# Designing a nanobody against a glutaredoxin family protein

How does a binder cover greasy side chains when charges of both signs surround them? This site on a Micrococcaceae glutaredoxin family protein posed that problem, mixing valine, phenylalanine and tryptophan with arginines, lysines and acidic residues.

The target sequence: MSDHVHVEVLTKPGCHLCAEALATTEAACAEFGLSYTETNIENDAALLTQFAEEIPVLRINGTVRDFWKFDPARLRRLLAEATGPSAGR

The starting nanobody, numbered sequentially rather than by an antibody scheme: QVQLVESGGGSVQAGGSLRLSCAASGKTSSIDIMGWFRQAPGKEREGVAALHVENGWTYYADSVKGRFTVSLDNAKNTVYLQMNSLKPEDTALYYCAALTDDGDDAPSGLSNFYWGQGTQVTVSA

Structure prediction before any mutation:
Amino acid sequence: MSDHVHVEVLTKPGCHLCAEALATTEAACAEFGLSYTETNIENDAALLTQFAEEIPVLRINGTVRDFWKFDPARLRRLLAEATGPSAGR
Amino acid sequence: QVQLVESGGGSVQAGGSLRLSCAASGKTSSIDIMGWFRQAPGKEREGVAALHVENGWTYYADSVKGRFTVSLDNAKNTVYLQMNSLKPEDTALYYCAALTDDGDDAPSGLSNFYWGQGTQVTVSA
């Protein structure tokens, strides 16, 4: 079931890798009919402390799955797993 | 649940080479990505290189492209960073990091990154 798949990209201003990461995420999410959230970590002190040097960060259902440069093929596989018949946990 | 131990740091003159090792132990089958970060005195920690364990796909910071190579020895659960053509600005404490797929075991929203204690690299002019 895809109704509980949450895709999130953590970013911050001045992040030179973030545009490519967002484009990769948007393309993959579109293939699966999913949306994604971009979260600016400078608006959350805990996220800033935890992730400032790892951004951009990809999270799926709260779990970090990629960072810096996202692997498009792996991202599609992860989304397929999250939305496929075996996704019911 | 994953422990990382770095080794191979040391002092070298500019133009020299070093090879860092990071041995992983514990629940190593859960590791998706292994990578290297560094922190120079008075600077923020920065990313250096990463390797996706499943398919060998790699990423390098622009400052090290063409000079550094990350690789994996699956039999030893060890990732390496070969550093060639070293420059004084490469002087830093180098950390190994592992990103795991342990969402099942992830405590309440905490990061699933694991870090080593670091190994010092010093490059003299």

Every structure and binding effect described here came from computation, not experiment.

1. The first variant changed D to G at position 32, L to F at 99 and D to E at 101. Binder D32 had formed salt bridges with target R65 and R74, L99 had rested against target V64, R65 and F67, and D101 had grazed R65. The predicted verdict was an impaired binder. No reliable pose emerged, though losing D32's charge was a plausible cost.

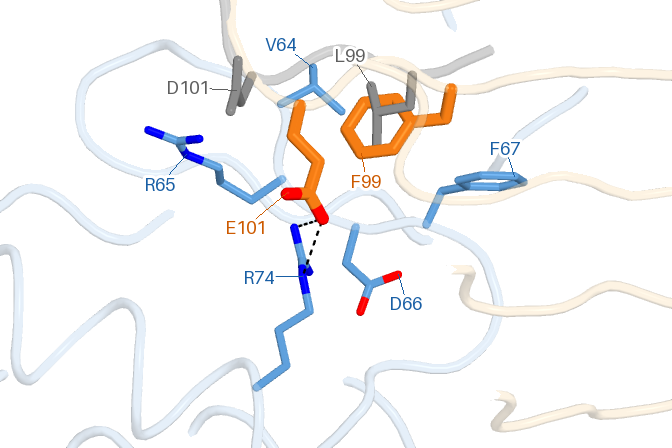
Binder L to F at 99 and D to E at 101 near target V64, R65 and F67, with old side chains gray, new ones orange and target residues blue. Dashes in these pictures mark polar contacts in a single prediction; a bond that most other predictions lack is treated as absent in the text.

2. Next came I to A at position 33 and Y to L at 59. Binder I33 had touched target D66 and F67, and Y59 target W68 and K69. Predicted association was disfavored relative to the running best, still the starting design. The pose was uncertain, but smaller side chains may have left the target's aromatic rings less covered.

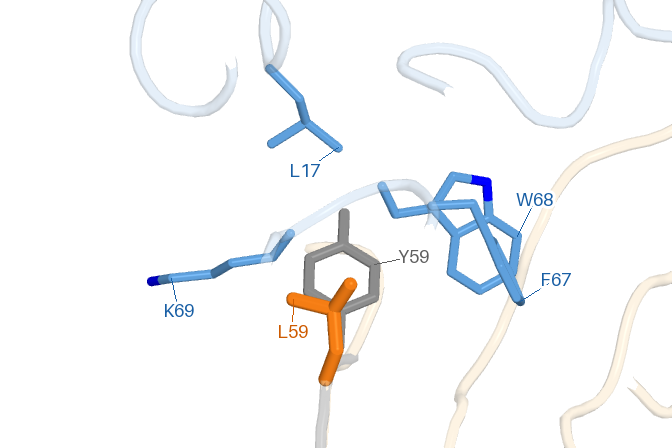
Binder Y to L at 59, overlaid on the earlier pose, near target W68 and K69.

3. H to Y at position 52 replaced a hydrogen-bond partner of target D66. This variant was predicted to engage the target less strongly than the running best. Without a trustworthy pose, the cause stayed unclear.

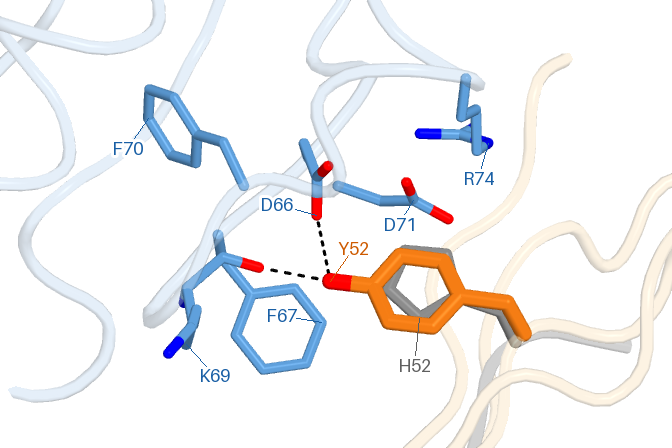
Binder H to Y at 52 near target D66, K69 and D71.

4. I to M at position 33 and L to F at 99 altered two binder residues bordering target F67. Computationally, the variant bound unfavorably compared with the running best. It found no convincing placement, perhaps because shape mattered here as well as greasiness.

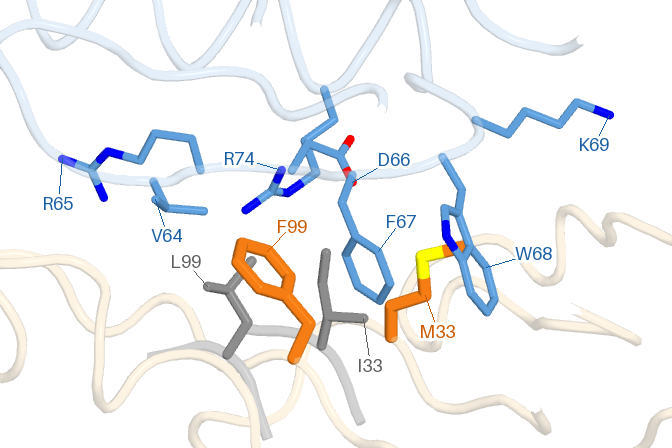
Binder I to M at 33 and L to F at 99 around target V64 and F67.

5. This variant combined M to Y at position 34, H to Y at 52 and W to R at 57. Binder M34 had made no steady contact, H52 had hydrogen-bonded to target D66, and W57 had lain against target K69 and D71. Against the running best, it won on predicted binding, and all three mutations were carried forward. Y52 kept the D66 bond, added one to the target's K69 backbone and nestled against D71 and R74. R57 formed a salt bridge with D71, while Y34 made no lasting contact. Elsewhere, binder E44 paired with target K12. Since Y52 alone had lost, it apparently needed one or both companions.

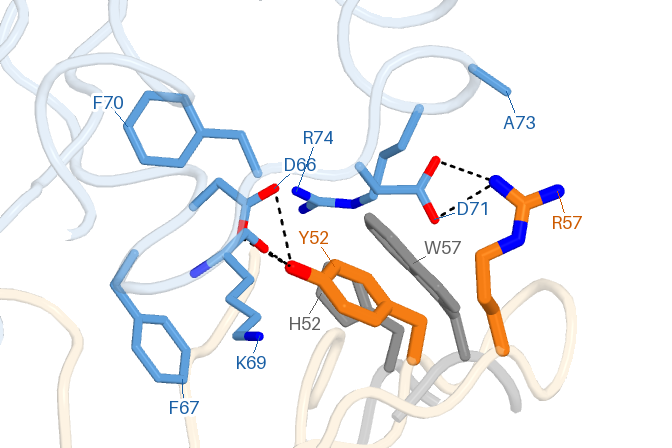
Binder H to Y at 52 and W to R at 57 near target D66, K69, D71 and R74.

6. Y to F at position 52 removed the hydroxyl from the residue bonding to target D66 and the K69 backbone. The variant was predicted to bind less avidly than the running best. F52 only brushed D66, K69 and R74, suggesting that the hydroxyl had anchored the ring.

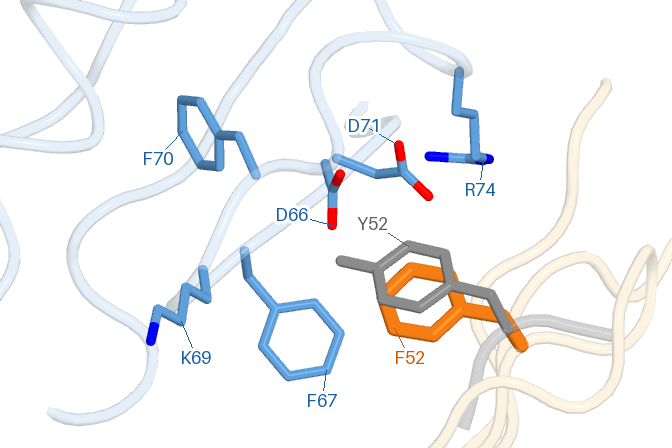
Binder Y to F at 52 near target D66, K69 and R74.

7. The mutations were Y to H at position 52, L to H at 99 and L to F at 110. Binder Y52 had linked target D66 and K69, L99 had spanned target V64 through F67, and L110 had touched target Q50. The computed verdict was a weaker binder. H52 held D66 but missed the K69 backbone, H99 bonded to the V64 backbone, and F110 lost steady contact. Binder D32 also lost its bridge to target R65, so no single cause stood out.

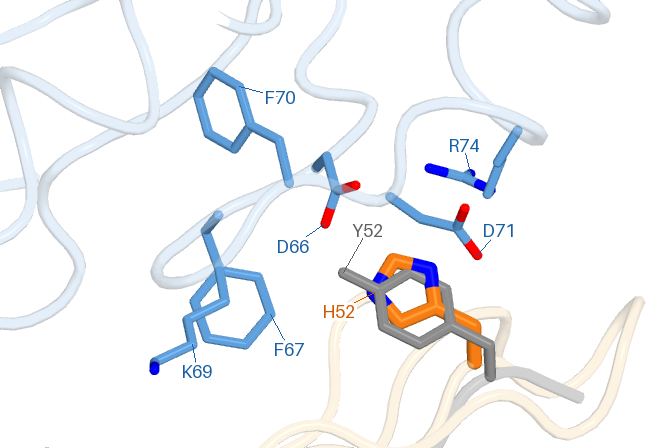
Binder Y to H at 52 near target D66, D71 and R74.

8. I to F at position 33, Y to R at 52 and L to S at 99 changed three binder residues lining target V64 through F67. Modelled association was strongly disfavored relative to the running best. No dependable pose remained. Crowding at 33, a positive charge near target R74 or lost nonpolar surface at 99 could each have contributed.

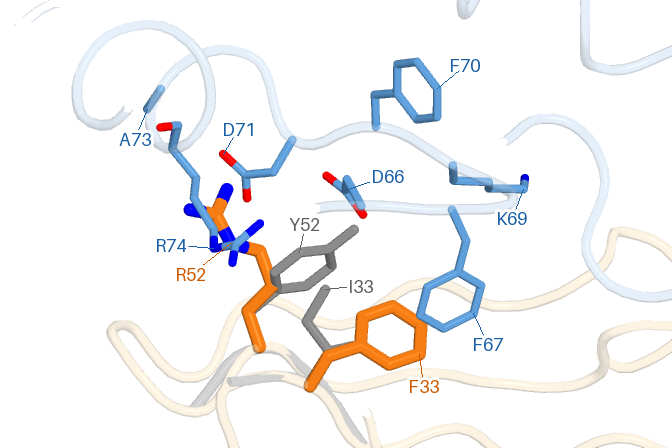
Binder Y to R at 52 and I to F at 33, overlaid on the earlier pose, near target D66, F67 and R74.

9. Y to W at position 52 came with F to Y at 113. Binder Y52 had bonded to target D66 and K69, and F113 had leaned on target E54 and F67. The variant was predicted to engage about as strongly as the running best, and was not kept. W52 retained the D66 bond, while Y113 touched only target E54. Binder R57 picked up the K69 backbone, possibly compensating.

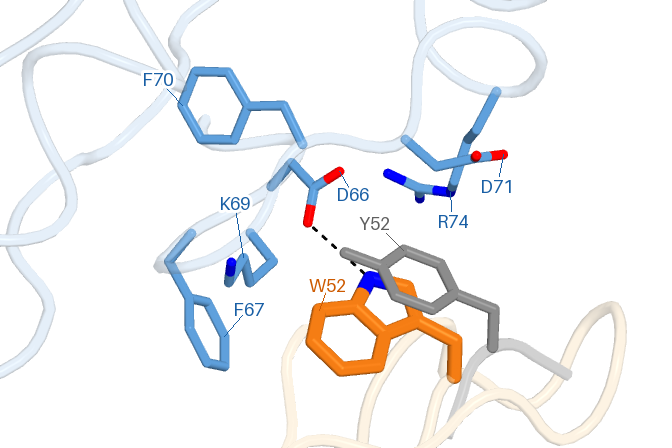
Binder Y to W at 52 near target D66 and K69.

10. D to R at position 32 and N to S at 112 replaced the partner of target R65 and R74 and a hydrogen bond to the target's V64 backbone. Computationally, the variant bound very unfavorably compared with the running best. The pose shifted, leaving R32 and S112 with only glancing contacts. Repulsion between arginines was a likely factor, although the shorter serine may also have hurt.

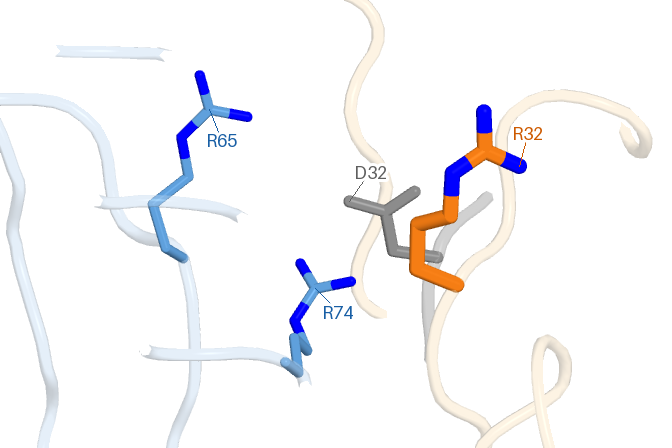
Binder D to R at 32 beside target R65 and R74.

11. G to H at position 103 added a side chain where the binder's CDR3 loop skimmed target T63. Against the running best, it roughly tied on predicted binding and was set aside. H103 also just skimmed T63, apparently offering little.

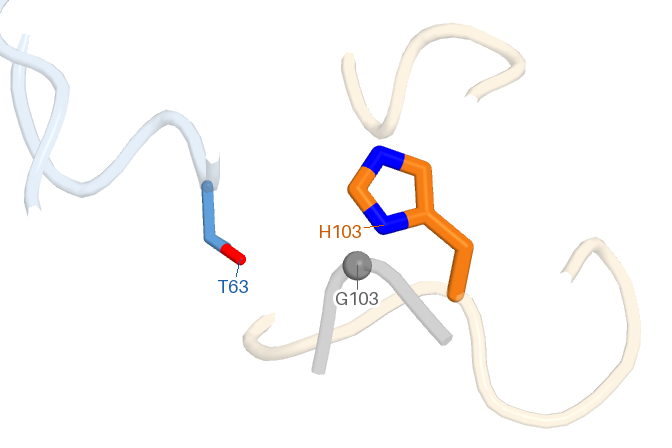
Binder G to H at 103 near target T63.

12. Y to R at position 52, E to Q at 54 and R to K at 57 changed the binder's partners for target D66, R77 and D71, respectively. The variant was expected to bind far less avidly than the running best. No credible pose formed. Neutralizing binder E54 while adding R52 may have left this loop too positive for the target's arginines.

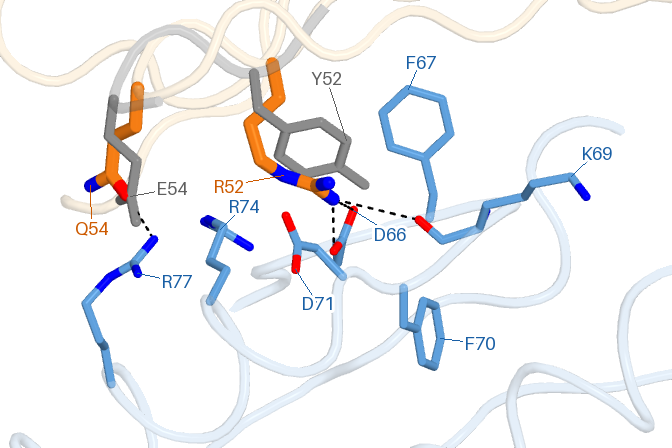
Binder Y to R at 52 and E to Q at 54 near target D66, R74 and R77.

13. G to P at position 103 revisited the glycine near target T63. The predicted verdict was an improved binder, and it became the running best. P103 made no steady contact, and binder D32 lost its bridge to target R65. Binder Y59 reached target D71, but had also done so with H103. The contacts did not explain the gain; proline may have stiffened the loop helpfully.

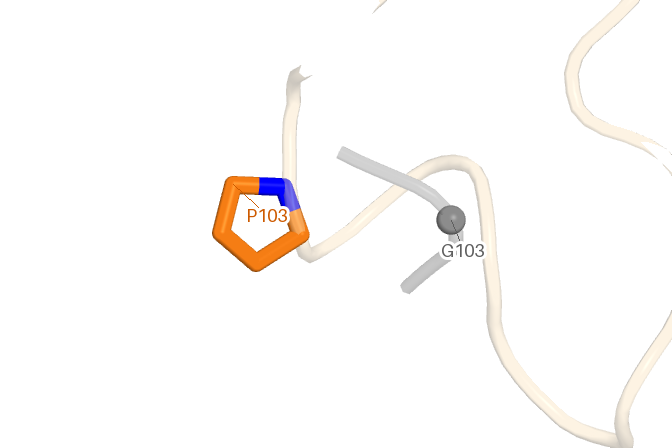
Binder G to P at 103, with the old binder overlaid on the new pose and no target residue close enough to draw.

14. The variant carried L to Y at position 99, D to N at 101 and N to G at 112. Binder L99 had covered target V64, R65 and F67, D101 had grazed R65, and N112 had held the V64 backbone. Predicted association was heavily disfavored relative to the running best. The pose was unresolved, perhaps because several holds on one target strand changed together.

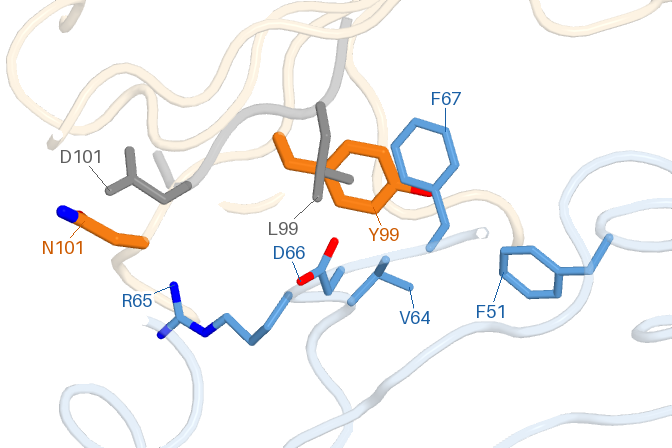
Binder L to Y at 99 and D to N at 101 near target V64, R65 and F67.

15. D to E at position 105 and P to D at 107 altered two CDR3 residues lacking steady target contacts. The variant was predicted to engage more strongly than the running best, and both mutations were kept. Neither new residue made a steady contact either, so any role for loop shape or added negative charge remained conjecture.

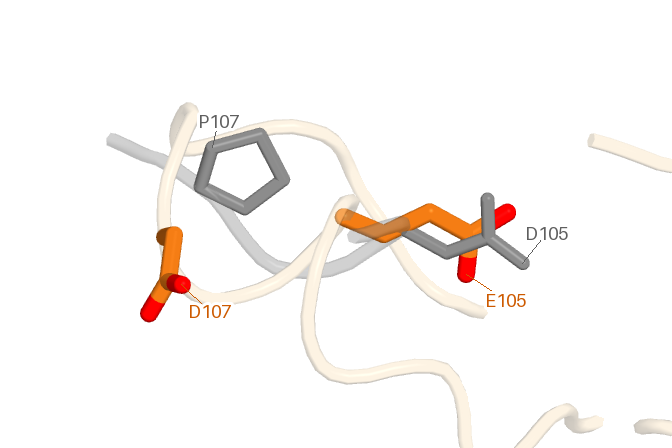
Binder D to E at 105 and P to D at 107, with no target residue close enough to draw.

16. R to W at position 57 put the original residue back in place of the salt bridge to target D71. Computationally, it bound much less favorably than the running best. W57 still touched D71 but could not pair with its charge, and binder E54 lost its bridge to target R74. This suggested that R57 helped hold the whole CDR2 loop in place.

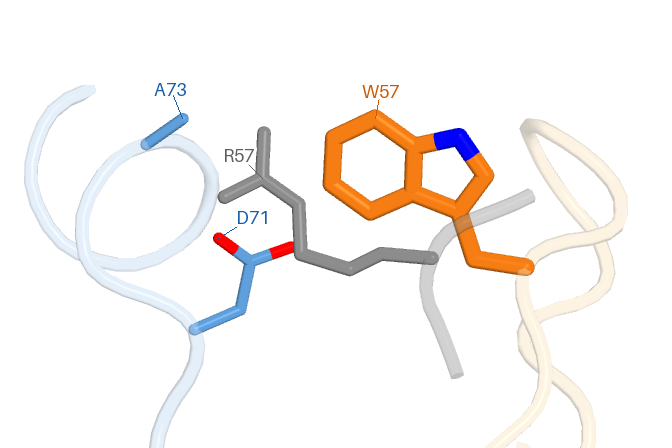
Binder R to W at 57 near target D71 and A73.

The overall best was variant 15, carrying Y34, Y52, R57, P103, E105 and D107. It was predicted to bind far better than the start, with moderate confidence in its modelled interface.

Its sequence: QVQLVESGGGSVQAGGSLRLSCAASGKTSSIDIYGWFRQAPGKEREGVAALYVENGRTYYADSVKGRFTVSLDNAKNTVYLQMNSLKPEDTALYYCAALTDDPDEADSGLSNFYWGQGTQVTVSA

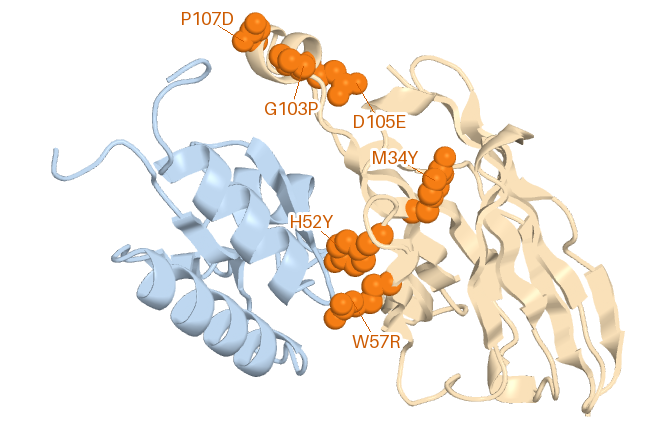
The final complex, with the target pale blue, the binder pale orange and side chains differing from the start as orange spheres.

The predictions favored matching this target's charges individually: arginine at binder position 57 for target D71, and acids at binder 32 and 54 for target R74 and R77. Alongside R57, position 52 favored an aromatic able to hydrogen-bond to target D66, with tyrosine retained and tryptophan comparable in one paired variant. Binder I33, L99 and F113 supplied nonpolar cover for target F67, N112 held the target's V64 backbone, and proline suited binder position 103.

The predictions argued against phenylalanine at binder 52 and tryptophan at 57. Variants with arginine at 32 or 52, or with I33, L99 or N112 replaced, also lost, though those mutations always came with others.